The target was a GGDEF domain-containing protein from Mycolicibacterium.

Target sequence: MVADIDHFKAVNDTAGHSGGDKVLIAFARVLIDAVGDGQPVGRIGGEEFAVLLAGTGLDAAVACAENIRTRVSAQTVDLSGGIASFTASFGIASGAAQSQLTHLVESADKALYKAKAAGRNQVSVGY

Starting nanobody, numbered sequentially along the chain: QVQLAESGGGLVQAGGSLRLSCAASGRGFSFLDMGWFRQAPGKERDFVAGIYILRGSTYYADSVKGRFTITRDNYKNTLYLQMDSLKPEDTAVYYCKGLFVGRETRDVGLVWGQGTLVTVSS

Predicted complex (target, then binder):
Amino acid sequence: MVADIDHFKAVNDTAGHSGGDKVLIAFARVLIDAVGDGQPVGRIGGEEFAVLLAGTGLDAAVACAENIRTRVSAQTVDLSGGIASFTASFGIASGAAQSQLTHLVESADKALYKAKAAGRNQVSVGY
Amino acid sequence: QVQLAESGGGLVQAGGSLRLSCAASGRGFSFLDMGWFRQAPGKERDFVAGIYILRGSTYYADSVKGRFTITRDNYKNTLYLQMDSLKPEDTAVYYCKGLFVGRETRDVGLVWGQGTLVTVSS
Repeated sequence: MVADIDHFKAVNDTAGHSGGDKVLIAFARVLIDAVGDGQPVGRIGGEEFAVLLAGTGLDAAVACAENIRTRVSAQTVDLSGGIASFTASFGIASGAAQSQLTHLVESADKALYKAKAAGRNQVSVGY
Repeated sequence: QVQLAESGGGLVQAGGSLRLSCAASGRGFSFLDMGWFRQAPGKERDFVAGIYILRGSTYYADSVKGRFTITRDNYKNTLYLQMDSLKPEDTAVYYCKGLFVGRETRDVGLVWGQGTLVTVSS
């Protein structure tokens, strides 16, 4: 699973780096809490995160991503001068236990691009 | 519990080199990313260089690209900044920053070091 915070540049432009940091922390907390123990989570870019959902079928991975997406949209962060909310987009790919991680990340990244092109704040599955 | 400590700052002539270190201490955490920032007198704190821990990928501010190199020693849990071809404009207090996750608590937070002064004379 690859996730990207929607419109993160606009958050930084409006609330500065300190506001962007609060959004990053809030997103990471939801992500880590939702996936539970033993599931690797990593930051792979300025606004991008990756999660390996080991032992998880495709339908369960999609359900997990939708739960995260909904919880993220319900988050509020205390930015200077007010409370703000944000959304995220998700790309899902699955493979056998011995699948190469780079191929899974590439497939999930393509799915993420589709989610963003389709209007953001949604989950897409790759092939 | 998580603490960062910078070292290696000092006075150096223009064109010279310095290597900054950032030692991470504490137990029961891991980093999602780490980076270096600097604050010149009378200015805001600016980004210098960062590393995303999962892939080890590095990124730099344009003003330091090609002159500075960020590295990390996984065994020592130490972040480094190699600064070459130093200019008087590089004079600042340099800070180390980390985004961490508690392994047992699973809480997410930010930590800053106290800073180390780098002075580049002409």

All structures and binding outcomes described here were computed, and none was measured.

## Candidate 1: Phe100 to Pro

Changing Phe100 to Pro in the binder's CDR3 brought a large predicted decline in affinity from the starting design. Phe100 had made no consistent contact with the target, yet the variant could not be placed reliably. Proline restricts the backbone, so it may have distorted the loop. The starting sequence remained the working design.

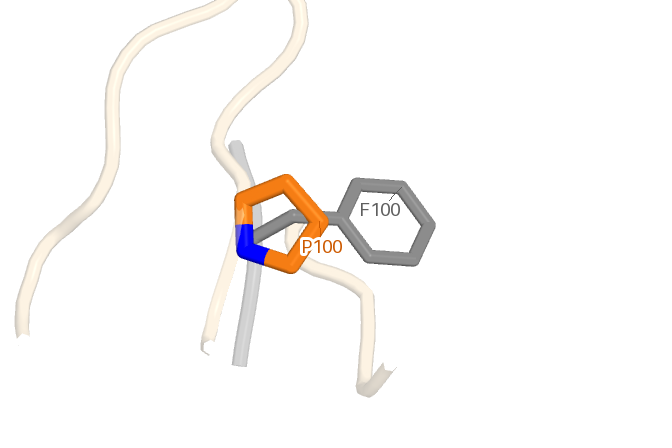
Phe100 to Pro, with the old side chain gray and the new one orange; target residues, blue in other close-ups, are too distant to be drawn. Here and below, any dashes link polar atoms that lie close in one sampled model; a bond that most other predictions lack is treated as absent in the text.

## Candidate 2: Leu99 to Pro, Asp107 to Tyr

When Leu99 to Pro and Asp107 to Tyr were introduced into CDR3, predicted binding declined. Leu99 had only brushed target Ile25 and Arg43, while Asp107 had formed a salt bridge with target Arg29. The variant's position was uncertain. Either a constrained backbone or the lost charge could have been responsible, and neither substitution was kept.

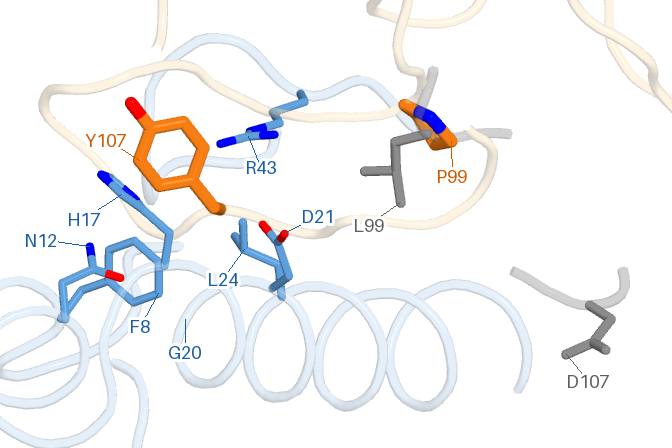
Leu99 to Pro and Asp107 to Tyr, overlaid on the earlier pose, with target residues including Asp21, Leu24 and Arg43.

## Candidate 3: Arg106 to His

The Arg106 to His form of the binder was predicted to grip the target more tightly. This CDR3 arginine had lain against target Ile32 and Asp37, forming a salt bridge with Asp37 and hydrogen bonds to the backbone of Ile32 and Gly36. Histidine stayed against Ile32 and hydrogen-bonded to target Asp33 and Asp37. A compact polar ring may have suited this acidic patch better than a long, flexible chain. His106 joined the working design.

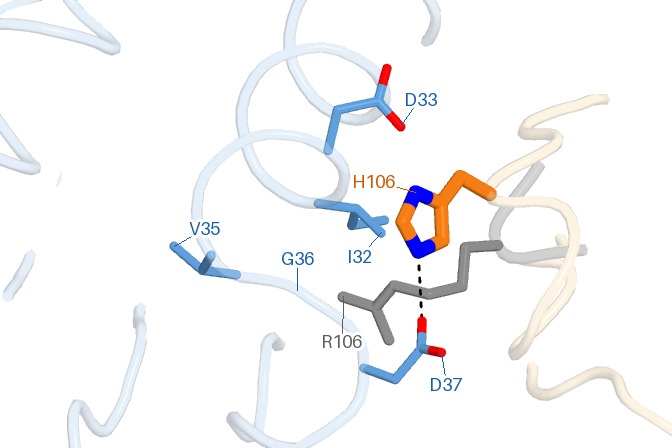
Arg106 to His beside target Ile32, Asp33, Gly36 and Asp37.

## Candidate 4: Leu32 to Trp

For Leu32 to Trp in CDR1, the prediction was a large loss of affinity relative to the working design. Leucine had made only glancing contact with target Ala28, Val41, Gly42, Arg43 and Phe49. No dependable binding arrangement emerged for tryptophan, so the contacts did not explain the loss. Leu32 stayed.

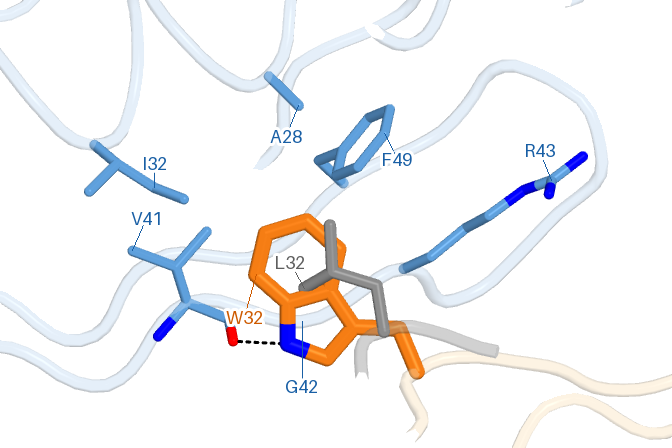
Leu32 to Trp among target Ala28, Ile32, Val41, Gly42, Arg43 and Phe49.

## Candidate 5: Val108 to Arg

When Val108 to Arg was introduced, modelled binding fell sharply. This CDR3 valine had rested on Ile25, Ala28 and Arg29 of a target helix, with a backbone hydrogen bond to Arg29. The variant had no well-defined placement. A long, positive side chain probably fitted poorly against this largely nonpolar patch and next to another arginine. Val108 was retained.

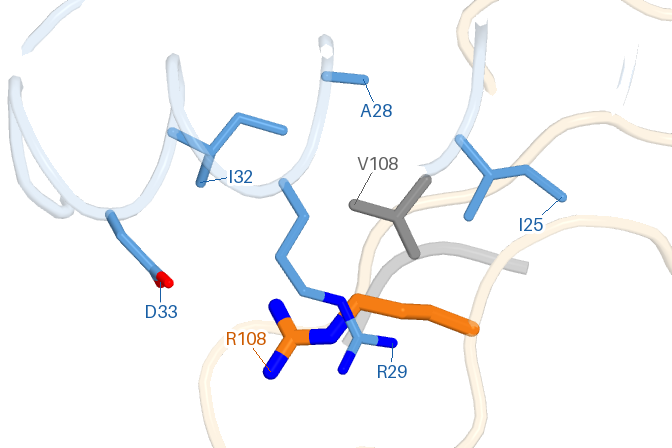
Val108 to Arg, overlaid on the earlier pose, near target Ile25, Ala28 and Arg29.

## Candidate 6: Phe100 to Leu

The Phe100 to Leu form was expected to hold the target less tightly than the working design. Neither residue touched the target consistently, so direct contacts offered no explanation. Together with the proline result, this suggested that the aromatic ring helped support the shape of CDR3. Phe100 was kept.

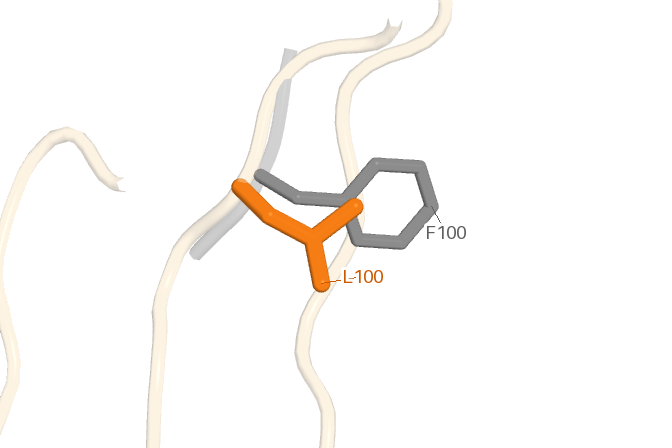
Phe100 to Leu, with no target residue near enough to be drawn.

## Candidate 7: Asp33 to Glu

Predicted affinity with binder Asp33 changed to Glu was far below that of the working design. The CDR1 aspartate had sat against target Arg43 in a salt bridge, whereas the variant could not be positioned with confidence. Glutamate keeps the charge but adds a methylene group, which suggested that reach mattered as well as charge. The substitution was discarded.

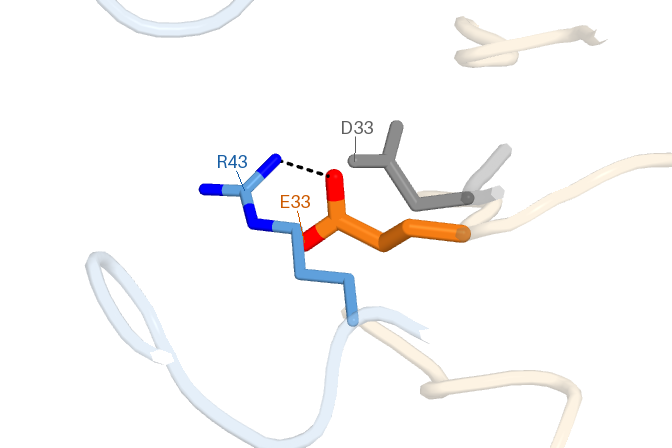
Binder Asp33 to Glu beside target Arg43.

## Candidate 8: Tyr52 to Ala, Val108 to Thr

When Tyr52 to Ala and Val108 to Thr were made together, computed binding dropped steeply. Tyr52 in CDR2 had covered target Arg43, Ile44, Gly45 and Gly46 and hydrogen-bonded to the Gly46 backbone. Alanine removed the ring and its hydroxyl, while threonine added polarity where valine had met the target helix. No reliable complex was obtained, and the two effects could not be separated. Both substitutions were dropped.

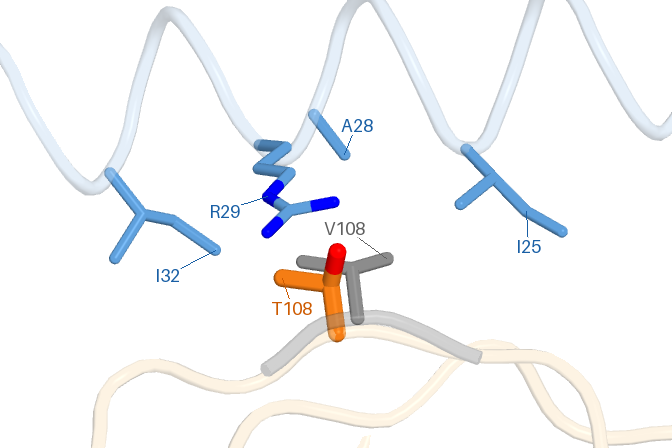
Val108 to Thr near target Ile25, Ala28, Arg29 and Ile32.

## Candidate 9: Arg55 to His, Gly109 to Lys

The form carrying Arg55 to His and Gly109 to Lys was predicted to grip less tightly. Arg55 in CDR2 had leaned on target Ile44, and Gly109 in CDR3 had grazed target Ile25. The new contacts were uncertain. Histidine may have covered Ile44 less well, or lysine may have crowded a place that suited glycine. The working design was unchanged.

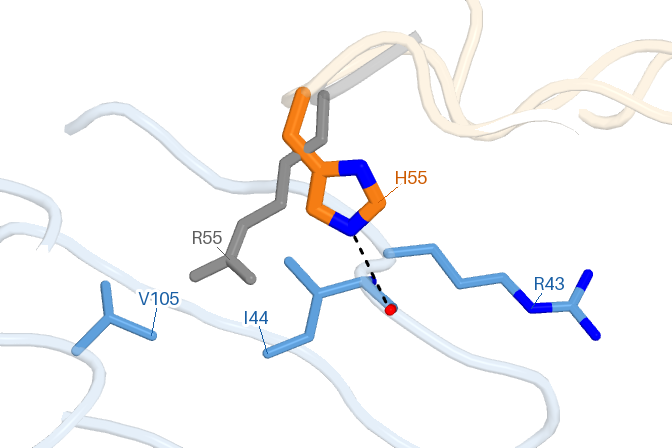
Arg55 to His near target Arg43, Ile44 and Val105.

## Candidate 10: Leu54 to Met

Leu54 to Met in CDR2 gave a predicted improvement in affinity over the working design. Leucine had contacted target Gly42 and Ile44; methionine kept both and also reached Pro40 and Val41. Its longer, unbranched side chain probably followed the target strand more closely while remaining nonpolar. Met54 was carried forward with His106.

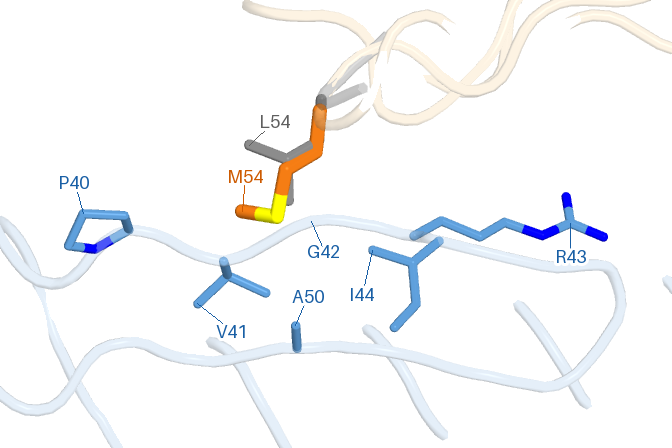
Leu54 to Met alongside target Pro40, Val41, Gly42 and Ile44.

## Candidate 11: Leu32 to Trp

When Leu32 to Trp was introduced into the working design that now carried Met54, predicted binding again declined greatly. Leucine had still only skimmed the target around Ala28, Val41 and Phe49, and the variant again lacked a trustworthy placement, leaving the cause unclear. Met54 had evidently not been enough to accommodate tryptophan, and Leu32 remained.

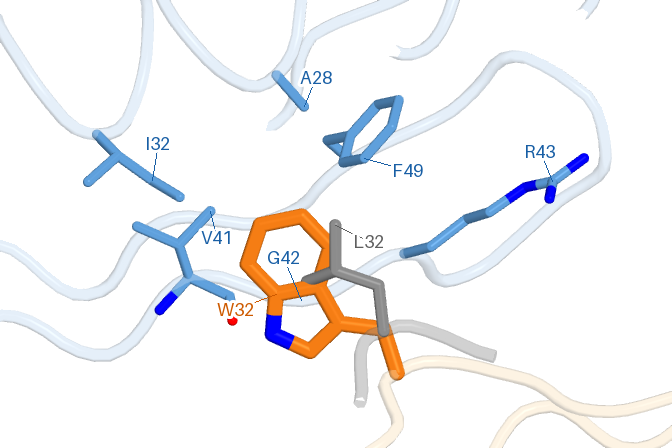
Leu32 to Trp with target Ala28, Ile32, Val41 and Phe49 nearby.

## Candidate 12: Tyr52 to Met, Gly109 to His

The form with Tyr52 to Met and Gly109 to His was modelled as gripping far less tightly. Its position on the target was unresolved. Methionine lacked the flat ring and hydroxyl that tyrosine had presented to target Arg43 through Gly46, and histidine added bulk near target Ile25. Either could have contributed, and neither was adopted.

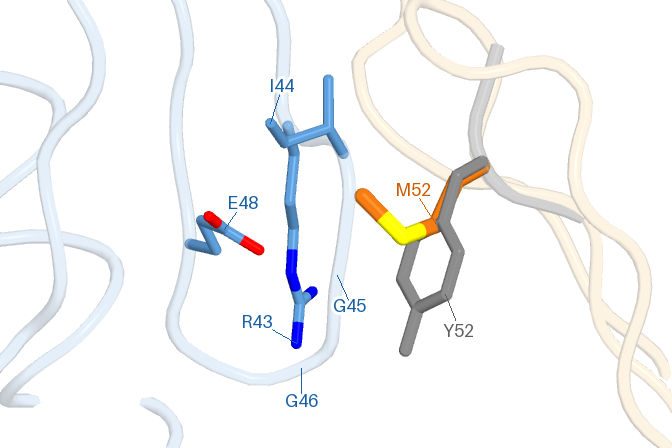
Tyr52 to Met, overlaid on the earlier pose, near target Arg43, Ile44, Gly45 and Gly46.

## Candidate 13: Arg55 to Leu

For Arg55 to Leu, computed affinity rose above that of the working design. Leucine preserved the contact with target Ile44 and added target Leu101. Elsewhere, binder Leu32 settled against target Gly42. Ile44 and Leu101 offered an aliphatic surface, which plausibly favored a nonpolar partner over charged arginine. Leu55 entered the working design.

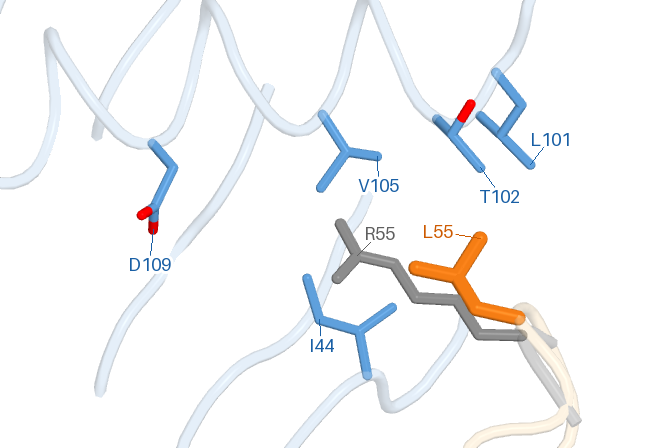
Arg55 to Leu near target Ile44, Leu101, Thr102 and Val105.

## Candidate 14: Val101 to Leu, Val108 to Trp

When Val101 to Leu and Val108 to Trp were introduced into CDR3, predicted binding became much weaker. Binder Val101 had touched target Ile32, and Val108 had fitted against Ile25, Ala28 and Arg29 on the same helix. The variant could not be placed reliably. Both side chains had grown, so crowding was plausible, although neither could be blamed alone. Both valines stayed.

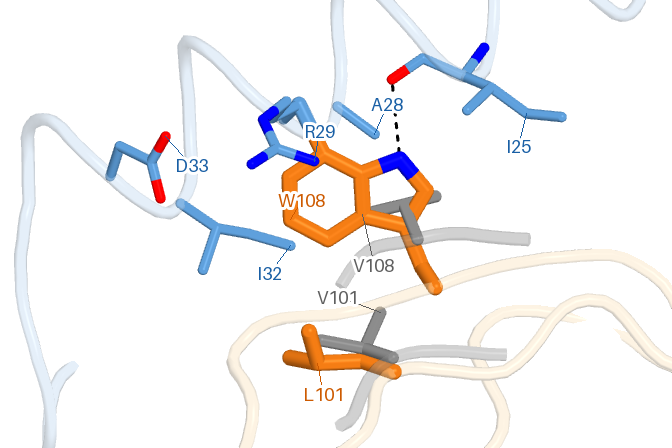
Val101 to Leu and Val108 to Trp beside target Ile25, Ala28, Arg29 and Ile32.

## Candidate 15: Leu110 to Tyr

The Leu110 to Tyr form was predicted to grip about as tightly as the working design. At this CDR3 position, tyrosine retained leucine's contacts with target Asp21 and Ile25 and added a hydrogen bond to Asp21. Polar groups must shed water to pair with each other, which may have offset the new bond. Leu110 was left in place.

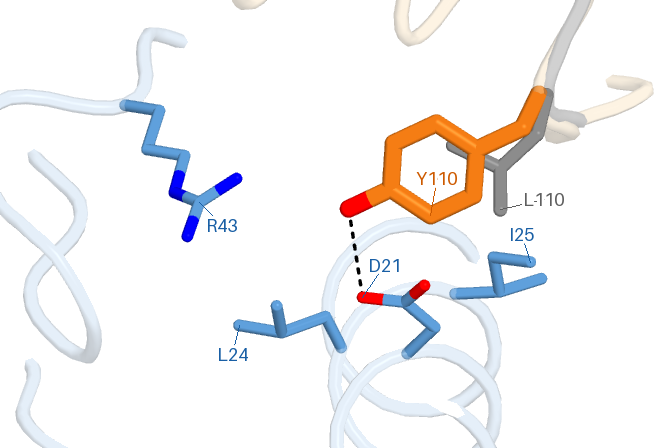
Leu110 to Tyr near target Asp21, Leu24, Ile25 and Arg43.

## Candidate 16: Tyr52 to Asp, Val101 to Tyr

Tyr52 to Asp with Val101 to Tyr brought a predicted decline in affinity. Asp52 touched only target Ile44, giving up Arg43, Gly45, Gly46 and the backbone hydrogen bond. Tyr101 met target Ile32, as valine had.

Other contacts shifted too. Binder Leu32 exchanged target Gly42 for Val41 and gained a hydrogen bond between its own backbone and that of Arg43, while binder Met54 lost target Gly42 and Ile44 and gained Ala50. Losing the ring at position 52 was a plausible but unisolated cause. Neither substitution was kept.

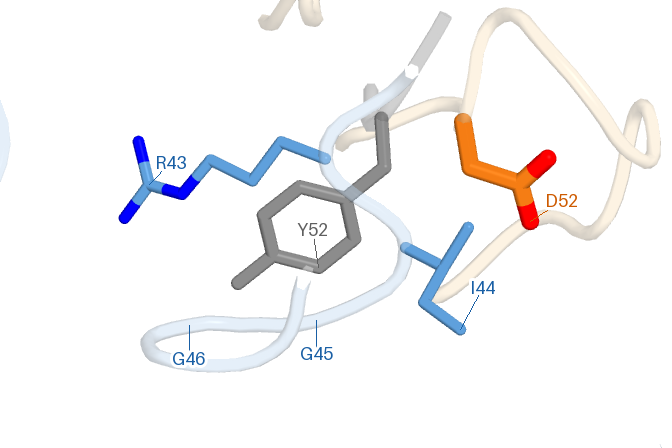
Tyr52 to Asp beside target Arg43, Ile44, Gly45 and Gly46.

## Candidate 17: Tyr52 to Asn

When Tyr52 to Asn was introduced alone, modelled binding fell far below that of the working design. No clear arrangement replaced tyrosine's contacts with target Arg43 through Gly46. Glycines leave a loop's backbone exposed, and a broad ring probably covered it in a way that asparagine could not, a reading also consistent with the alanine, methionine and aspartate candidates. Tyr52 was retained.

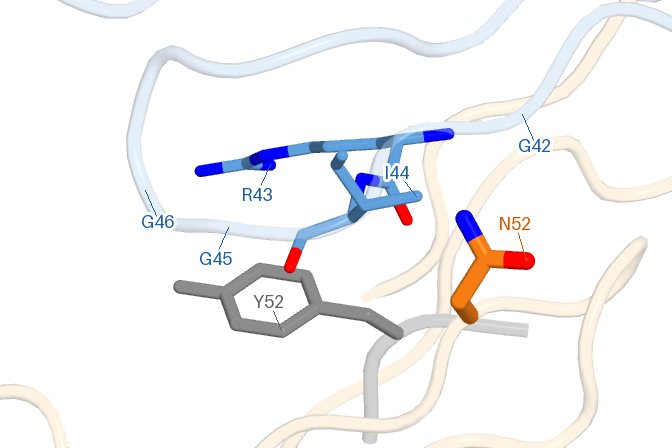
Tyr52 to Asn alongside target Gly42 through Gly46.

## Candidate 18: Leu32 to Trp, Leu110 to Tyr

The form combining Leu32 to Trp and Leu110 to Tyr was predicted to grip more tightly, and both substitutions were kept. Where Leu32 had rested on target Gly42, tryptophan also engaged Ala28, Leu31, Ile32, Val41 and Phe49, a hydrophobic patch spanning helix and strands. Tyr110 stayed against target Asp21 and Ile25 and hydrogen-bonded to Arg43. Binder Met54 gained target Ala50.

Tyr110 alone had made little difference to this same working design, so the gain appeared to require Trp32. Yet Trp32 had fared very poorly in designs lacking both Leu55 and Tyr110. Either or both may have allowed the larger ring to settle into the patch.

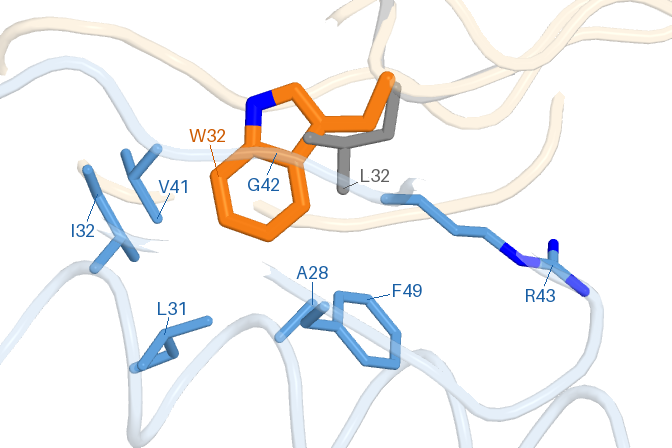
Leu32 to Trp among target Ala28, Leu31, Ile32, Val41, Gly42 and Phe49.

## The final design and the target's preferences

Candidate 18 was the best design overall, with predicted binding far better than at the start. It carried Leu32 to Trp, Leu54 to Met, Arg55 to Leu, Arg106 to His and Leu110 to Tyr.

Final sequence: QVQLAESGGGLVQAGGSLRLSCAASGRGFSFWDMGWFRQAPGKERDFVAGIYIMLGSTYYADSVKGRFTITRDNYKNTLYLQMDSLKPEDTAVYYCKGLFVGRETHDVGYVWGQGTLVTVSS

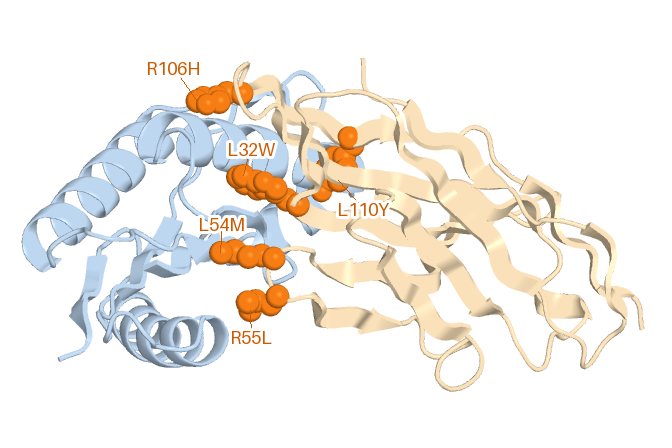
The whole final complex, with the target pale blue, the binder pale orange and side chains that differ from the start as orange spheres.

The predictions favored nonpolar side chains matched to each surface: flexible Met54 along target Pro40 to Gly42 and Ile44, Leu55 against target Ile44, Leu101 and Val105, and small valines at binder positions 101 and 108 against the helix bearing Ile25 and Ile32. Trp32 covered the patch around target Phe49, but was favored only in the design that also held Leu55 and Tyr110.

The favored polar contacts centered on target Arg43, which formed a salt bridge with binder Asp33 and a hydrogen bond with Tyr110, and lay against the ring of Tyr52. Binder Tyr52 also hydrogen-bonded to the target Gly46 backbone, Lys97 paired with target Asp21, and compact His106 hydrogen-bonded to target Asp33.

The predictions argued against replacing binder Tyr52 with nonaromatic residues, lengthening Asp33, putting a large or charged side chain at 108, or replacing Phe100 despite its lack of steady contact. Proline at 99, loss of the Asp107 charge and larger residues at 101 or 109 also appeared in disfavored candidates, but only alongside other substitutions, so the case against each was less certain.